The target was COMM domain containing 2.

Target sequence: MLLVLSDEHRAHLQILTQVEGAVVGEFGRIAVEFLRKGSNPKVYEGAARKLEVSSTTIQEAVEGLTYLLTESSKLMISDIDFQDSVLVLGFPEELNKVLLQLYLENRKEIRQILSELEPNLPQYHNLEWRLDVQVHKIYWRVF

Starting minibinder: GGSSSEEEEEEEEREERRYMLIMIIFNAQIRIKNSKNNPKVRAKAKKMLAEAYRQLAEVDAQQ

The two are predicted to dock like this:
């Protein structure tokens, strides 16, 4: 079963093709950490100051990685189907390997995090949409 | 003295600095790829990338 992504998420993930795979791996660990503990705006703001640019590209990359990992984990995508899904996105082989490793290493923990959010409230969707009012900085805590 | 609280604070600062350096490396690589027609921007980004990797190695060695 191939994962289906919106045009927006595909565009956010395409940013990763401009970066070395080892760096994508480190970035993926940051995305999982932010999913576990919540977003850390100090890190984004510190990087943006050093770069003298907006952190929008960084935030979009984190969003794309988070969506890819969480959606794949929710659907319990097999390792083979995950590889095929990433291949269809047009990523080079090095990046495919990095993303697969991120998925396999983290999918159990991600499912545990999601299970704590999903059944705790009758209105799971309301929790997600409440957080969108807090602009860019909170968006990363919601799928 | 005060080892557990100070250790937690130092670890948080190290992690925050490490994440910031990774974000700088990420953006510098994108800038290098997107600046083929601007040698000054490209050279500056390459220098920034090299320095960020050097600092990242220092942060990782502090353990």
């Amino acid at each position: 079963m191939l994962l289906v992504l919106s045009d927006e998420h595909r565009a956010h993930l395409q940013i990763l093709t401009q970066v070395e795979g080892a760096v994508v791996g480190e970035f993926g660990r940051i995305a999982v950490e932010f999913l576990r503990k919540g977003s850390n705006p100090k890190v984004y703001e510190g990087a943006a100051r050093k770069l003298e640019v907006s952190s929008t590209t960084i935030q979009e990359a984190v969003e794309g990685l988070t969506y890819l990992l969480t959606e794949s984990s929710k659907l319990m995508i097999s390792d083979i189907d995950f590889q095929d899904s990433v291949l269809v996105l047009g990523f080079p082989e090095e990046l495919n390997k990095v993303l697969l490793q991120l998925y396999l290493e983290n999918r159990k923990e991600i499912r545990q995090i999601l299970s704590e959010l999903e059944p705790n409230l009758p209105q799971y969707h309301n929790l997600e949409w409440r957080l969108d009012v807090q602009v860019h900085k909170i968006y990363w805590r919601v799928f | 003295g005060g080892s557990s609280s100070e250790e937690e604070e130092e670890e948080e600062e190290r992690e925050e600095r490490r994440y910031m350096l990774i974000m700088i490396i990420f953006n510098a690589q994108i800038r290098i790829k997107n600046s083929k027609n601007n040698p000054k921007v490209r050279a500056k980004a390459k220098k920034m990338l090299a320095e960020a990797y050097r600092q990242l190695a220092e942060v990782d060695a502090q353990q």

All structures and effects described here came from computation, and none from experiment.

With Y19F+K33E, the binder was predicted to hold the target less firmly. In its first helix, Tyr19 had rested against the target's Ile30, Glu33, Phe34 and Val43, and Lys33 against the target's Gln18. The mutant lost a hydroxyl, reversed a charge and could not be placed reliably, so the cause remained open.

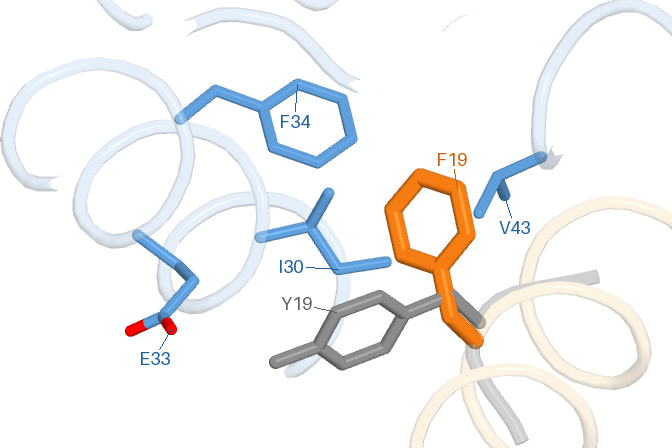
Y19F overlaid on the template's pose near target Ile30, Glu33, Phe34 and Val43, with the old side chain gray, the new one orange and target residues blue. Throughout, dashed lines are the polar contacts of just the one model drawn; the text counts only contacts that most of the models share.

Once I25Y was introduced, the binder was expected to bind more loosely. Its Ile25 had touched the target's Val23. The mutant's position was uncertain, but a long aromatic side chain may have been too much for that small contact.

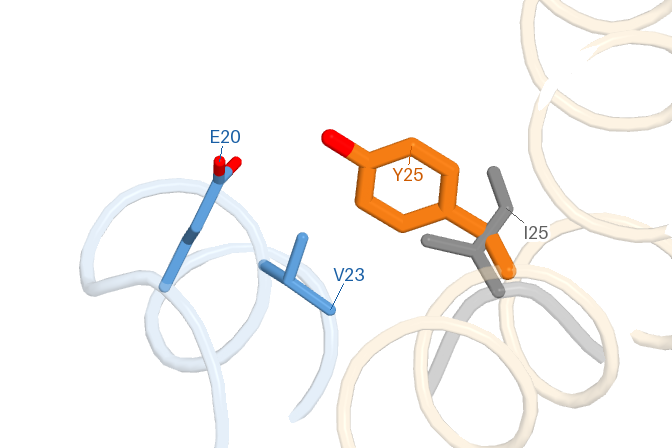
I25Y overlaid on the template's pose, beside target Glu20 and Val23.

The model suggested that I22P left affinity far lower than before. The binder's Ile22 had packed against target Glu26 and Ile30, and no convincing complex emerged without it. Proline cannot donate a backbone hydrogen bond, so it probably disturbed the binding helix itself.

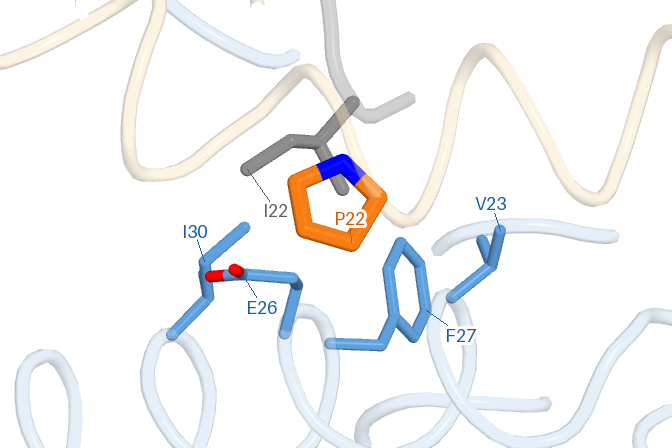
I22P overlaid on the template's pose, near target Glu26, Phe27 and Ile30.

For I22V+F26V+N27R+Q29E, the computed call was that binding was sharply down. The binder's Phe26 had nestled among target Ile15, Leu16, Val19, Val23, Phe27 and Ala61, and its Gln29 had hydrogen-bonded to target Glu20. The mutant shrank two hydrophobic side chains, put a charge by target Leu51 and set an acid against an acid. Any of these could explain its failure to settle on the target.

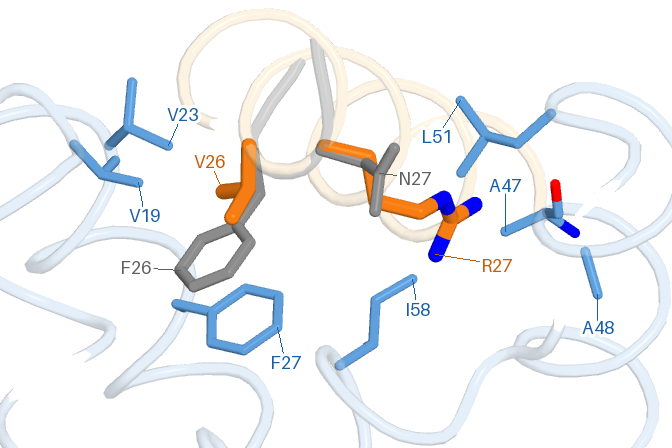
F26V and N27R overlaid on the template's pose, among target Val19, Val23, Phe27, Leu51 and Ile58.

With M23F, the modelled binder held the target more firmly. Its Met23 had reached target Phe27, Phe34, Val43, Tyr44, Ala47 and Ile58. Phenylalanine kept Phe27, Ala47 and Ile58, and exchanged the others for Ile30 and Leu51. A broad, rigid ring seemingly filled this hydrophobic pocket better than a flexible chain. This mutant became the template.

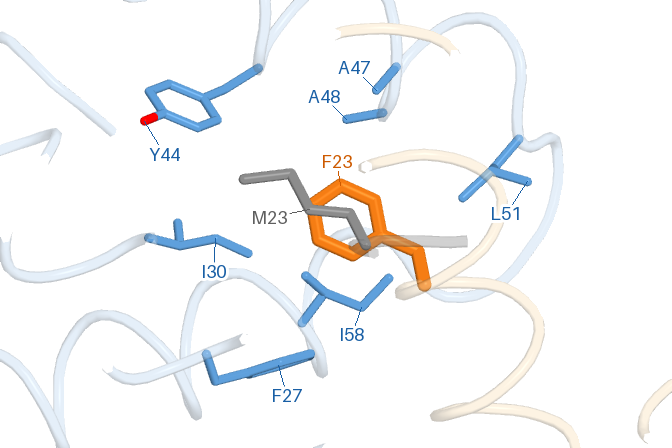
M23F among target Phe27, Ile30, Tyr44, Ala47, Leu51 and Ile58.

Once E15N+F23A was applied, the binder was predicted to bind far more loosely. Its Glu15 had lain against target Val43, and Phe23 had occupied the pocket. No dependable arrangement was found. Cutting the ring down to a methyl group was the likelier cause, though it was not tested alone.

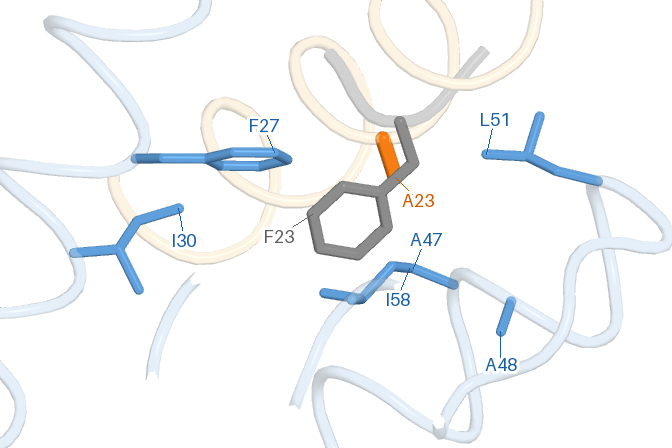
F23A with target Phe27, Ile30, Ala47, Leu51 and Ile58.

The model suggested that Q29D left affinity much lower. The binder's Gln29 had packed against target Val19 and Glu20, hydrogen-bonding to both the backbone and side chain of the latter. Aspartate is shorter, lacks the amide donor and would repel Glu20, which plausibly explained why the mutant had no well-defined fit.

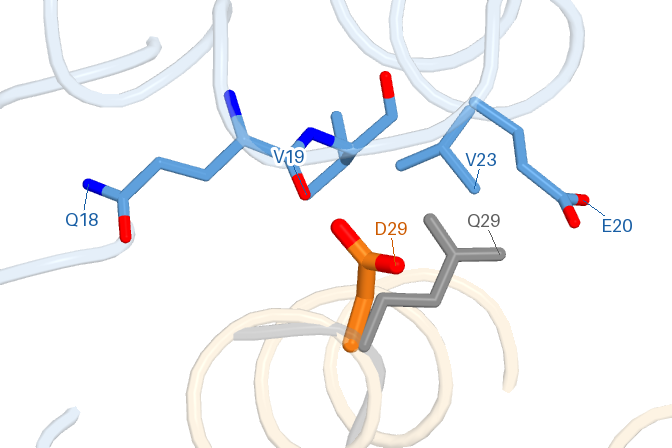
Q29D overlaid on the template's pose, near target Gln18, Val19 and Glu20.

For N27Y+N34Q, the prediction was that binding was strongly up. The binder's Asn27 had only grazed target Val53 and Ile58, whereas tyrosine lay against Leu51 and Val53. Binder Gln34 kept its predecessor's hydrogen bond to target Gln18. Elsewhere, binder Glu15 gained a salt bridge to target Lys37, while binder Glu16 traded one with Lys50 for a hydrogen bond to Asn40. Covering more hydrophobic surface probably helped, although neither mutation was isolated. Both entered the template.

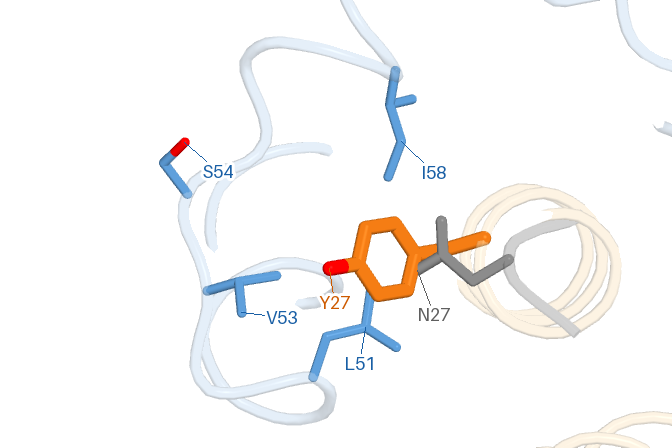
N27Y beside target Leu51, Val53 and Ile58.

With S3G+Y19D+F23M+Y27I, the binder was expected to hold the target far less firmly. Three of its aromatic rings disappeared together. Met23 reached only target Phe34, Val43 and Ala47, Ile27 touched Ile58 instead of Leu51 and Val53, and Asp19 sat near the like-charged target Glu33. Binder position 3, in a loop, made no lasting contact either way. Thinner hydrophobic packing was a reasonable explanation.

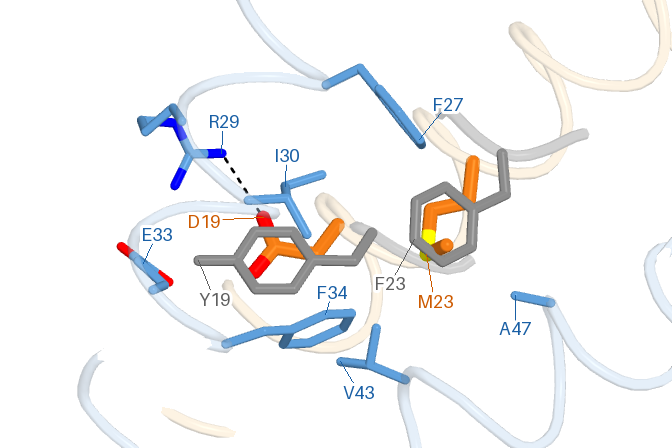
F23M and Y19D near target Phe27, Ile30, Glu33, Phe34, Val43 and Ala47.

Once S3G+Y19D+A28N+K36P was in place, the modelled binder bound more tightly. Its Asp19 gave up the tyrosine's packing against target Glu33 and Phe34, but kept Ile30 and formed a salt bridge with Arg29, despite the nearby charge of Glu33. Binder Asn28 just brushed target Leu51, and the loop residues Gly3 and Pro36 made no steady contact. The salt bridge may have contributed, but the credit could not be divided. All four mutations were carried forward, two of them shared with the previous mutant, which pointed to F23M and Y27I as the trouble there.

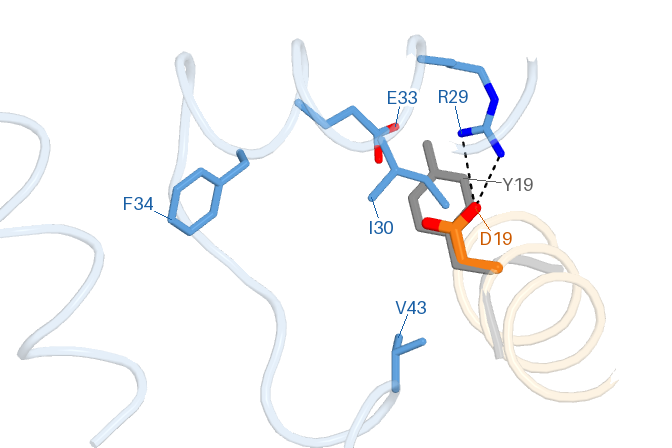
Y19D beside target Arg29, Ile30, Glu33 and Phe34.

The model suggested that E15R+E16L+D19S+K44R left affinity far below the template's. The binder's Leu16 still touched target Asn40 and Val43, but lost the glutamate's hydrogen bond to Asn40 and salt bridge to Lys42. Binder Ser19 lost the bridge to target Arg29. The two new arginines made little or no contact, so removing a repulsion at position 15 apparently could not offset these losses.

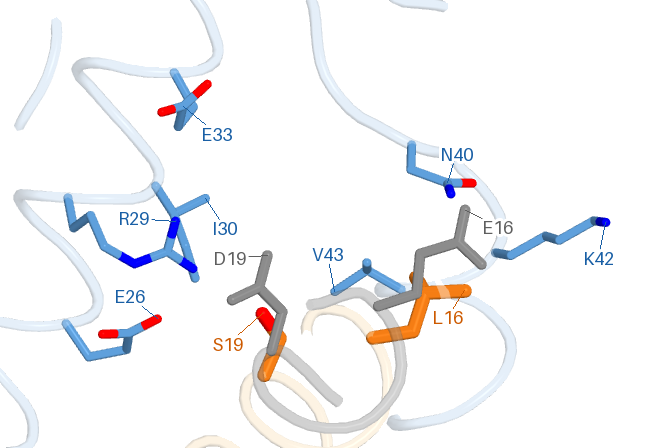
E16L and D19S near target Arg29, Ile30, Asn40, Lys42 and Val43.

For R18M+I22L+Y27R+K33I, the computed verdict was that binding was steeply down. In the template, Arg18 had paired with target Glu26, Ile22 had packed against Glu26 and Phe27, Tyr27 had covered Leu51, Val53 and Thr57, and Lys33 had touched Gln18. The mutant could not be positioned with confidence. Removing a salt bridge and placing a charge on a hydrophobic patch were both suspects.

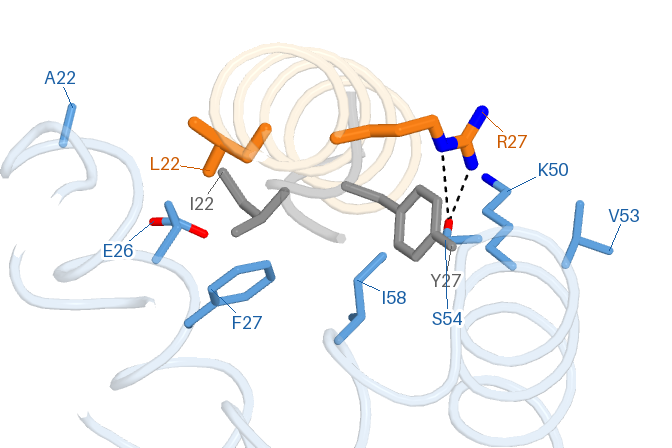
Y27R and I22L near target Glu26, Phe27, Lys50 and Val53.

With E16D, the binder was predicted to hold the target about as firmly. Its shorter acid kept the hydrogen bond to target Asn40 and the packing against Asn40 and Val43. The salt bridge to target Lys42 vanished, as did binder Ile30's contact with target Gln18, so neither seemed essential. The template stayed unchanged.

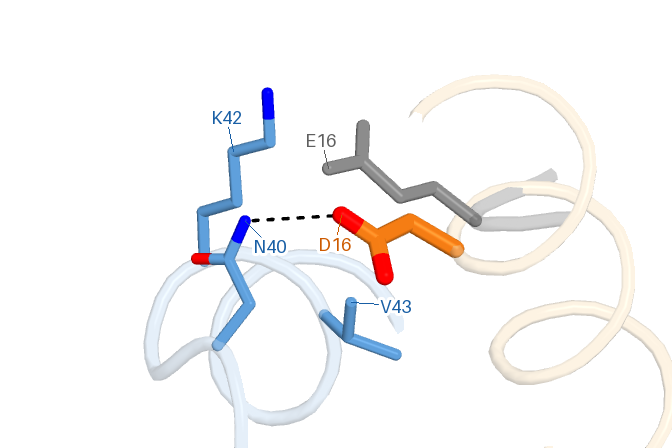
E16D beside target Asn40, Lys42 and Val43.

Once F23E+Y53F was introduced, the binder was expected to bind much more loosely, and no credible complex formed. Its Tyr53, on the second helix, had only skimmed target Glu20 and Val23, whereas Phe23 had been surrounded by largely hydrophobic side chains. The cost of burying a carboxylate there was the more probable cause.

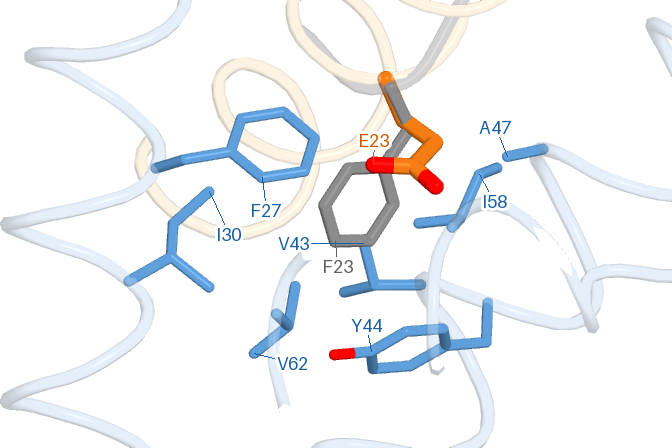
F23E overlaid on the template's pose, among target Phe27, Ile30, Val43, Tyr44, Ile58 and Val62.

The model suggested that D19E+F23L left affinity far lower than before. The binder's Leu23 retained target Phe27, Tyr44, Ala47 and Ile58 but missed Ile30, Val43 and Val62. Binder Glu19 touched target Ile30 and Val43 without bridging to Arg29. Matching hydrophobicity and charge was apparently not enough when size and reach changed, though either mutation could have dominated.

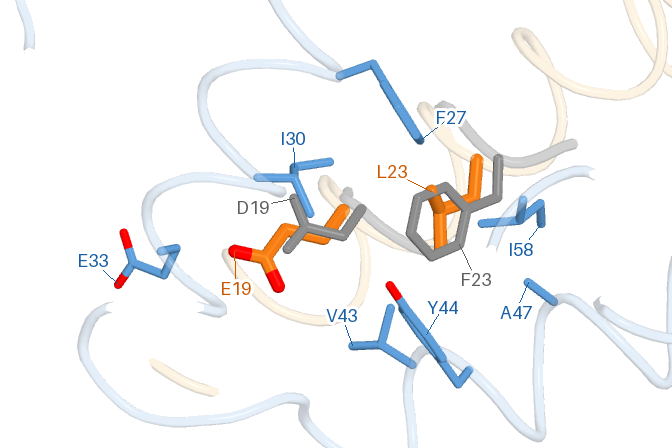
F23L and D19E among target Phe27, Ile30, Glu33, Val43, Tyr44 and Ile58.

For E15Q, the prediction was that binding was essentially flat. The binder's Glu15 had sat near target Glu33, and glutamine removed that like-charge pairing without making a stable contact of its own. The repulsion seemed to matter little, and the mutation was not kept.

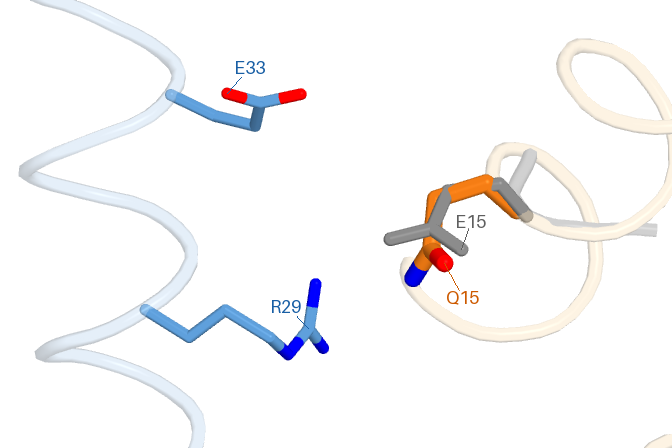
E15Q near target Arg29 and Glu33.

The best design therefore carried S3G+Y19D+M23F+N27Y+A28N+N34Q+K36P. It had a confidently modelled interface and was predicted to bind far better than the starting minibinder.

Final sequence: GGGSSEEEEEEEEREERRDMLIFIIFYNQIRIKQSPNNPKVRAKAKKMLAEAYRQLAEVDAQQ

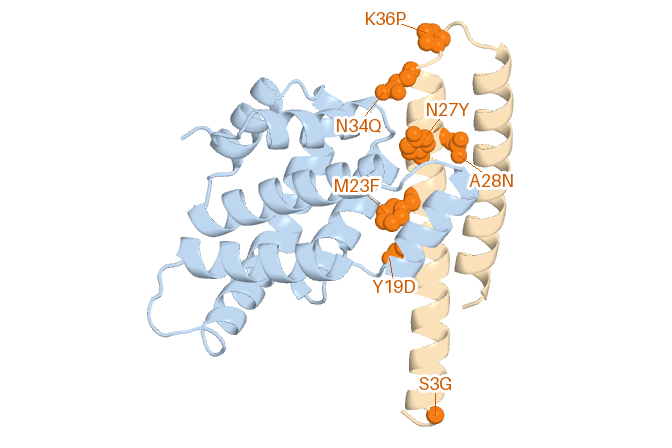
The final complex, with the target pale blue, the binder pale orange and side chains that differ from the start as orange spheres.

Overall, the predictions favored an unbroken helix presenting a cluster of aromatic rings. On the binder, Phe23 filled the pocket around target Phe27, Ile30, Tyr44 and Ile58, Phe26 met target Ile15, Val19 and Val23, and Tyr27 covered target Leu51 and Val53. Of these three, only position 23 was tested alone.

Around that core, the predictions favored an amide at binder position 29 facing target Glu20. The best design also paired Asp19 with target Arg29, Arg18 with Glu26 and Gln34 with Gln18, although their separate contributions were unresolved. Binder position 15 tolerated glutamine, and position 16 either acid. The modelled results argued against proline at 22, tyrosine at 25 and an acid at 29 and, less directly, against smaller or charged replacements for the three rings.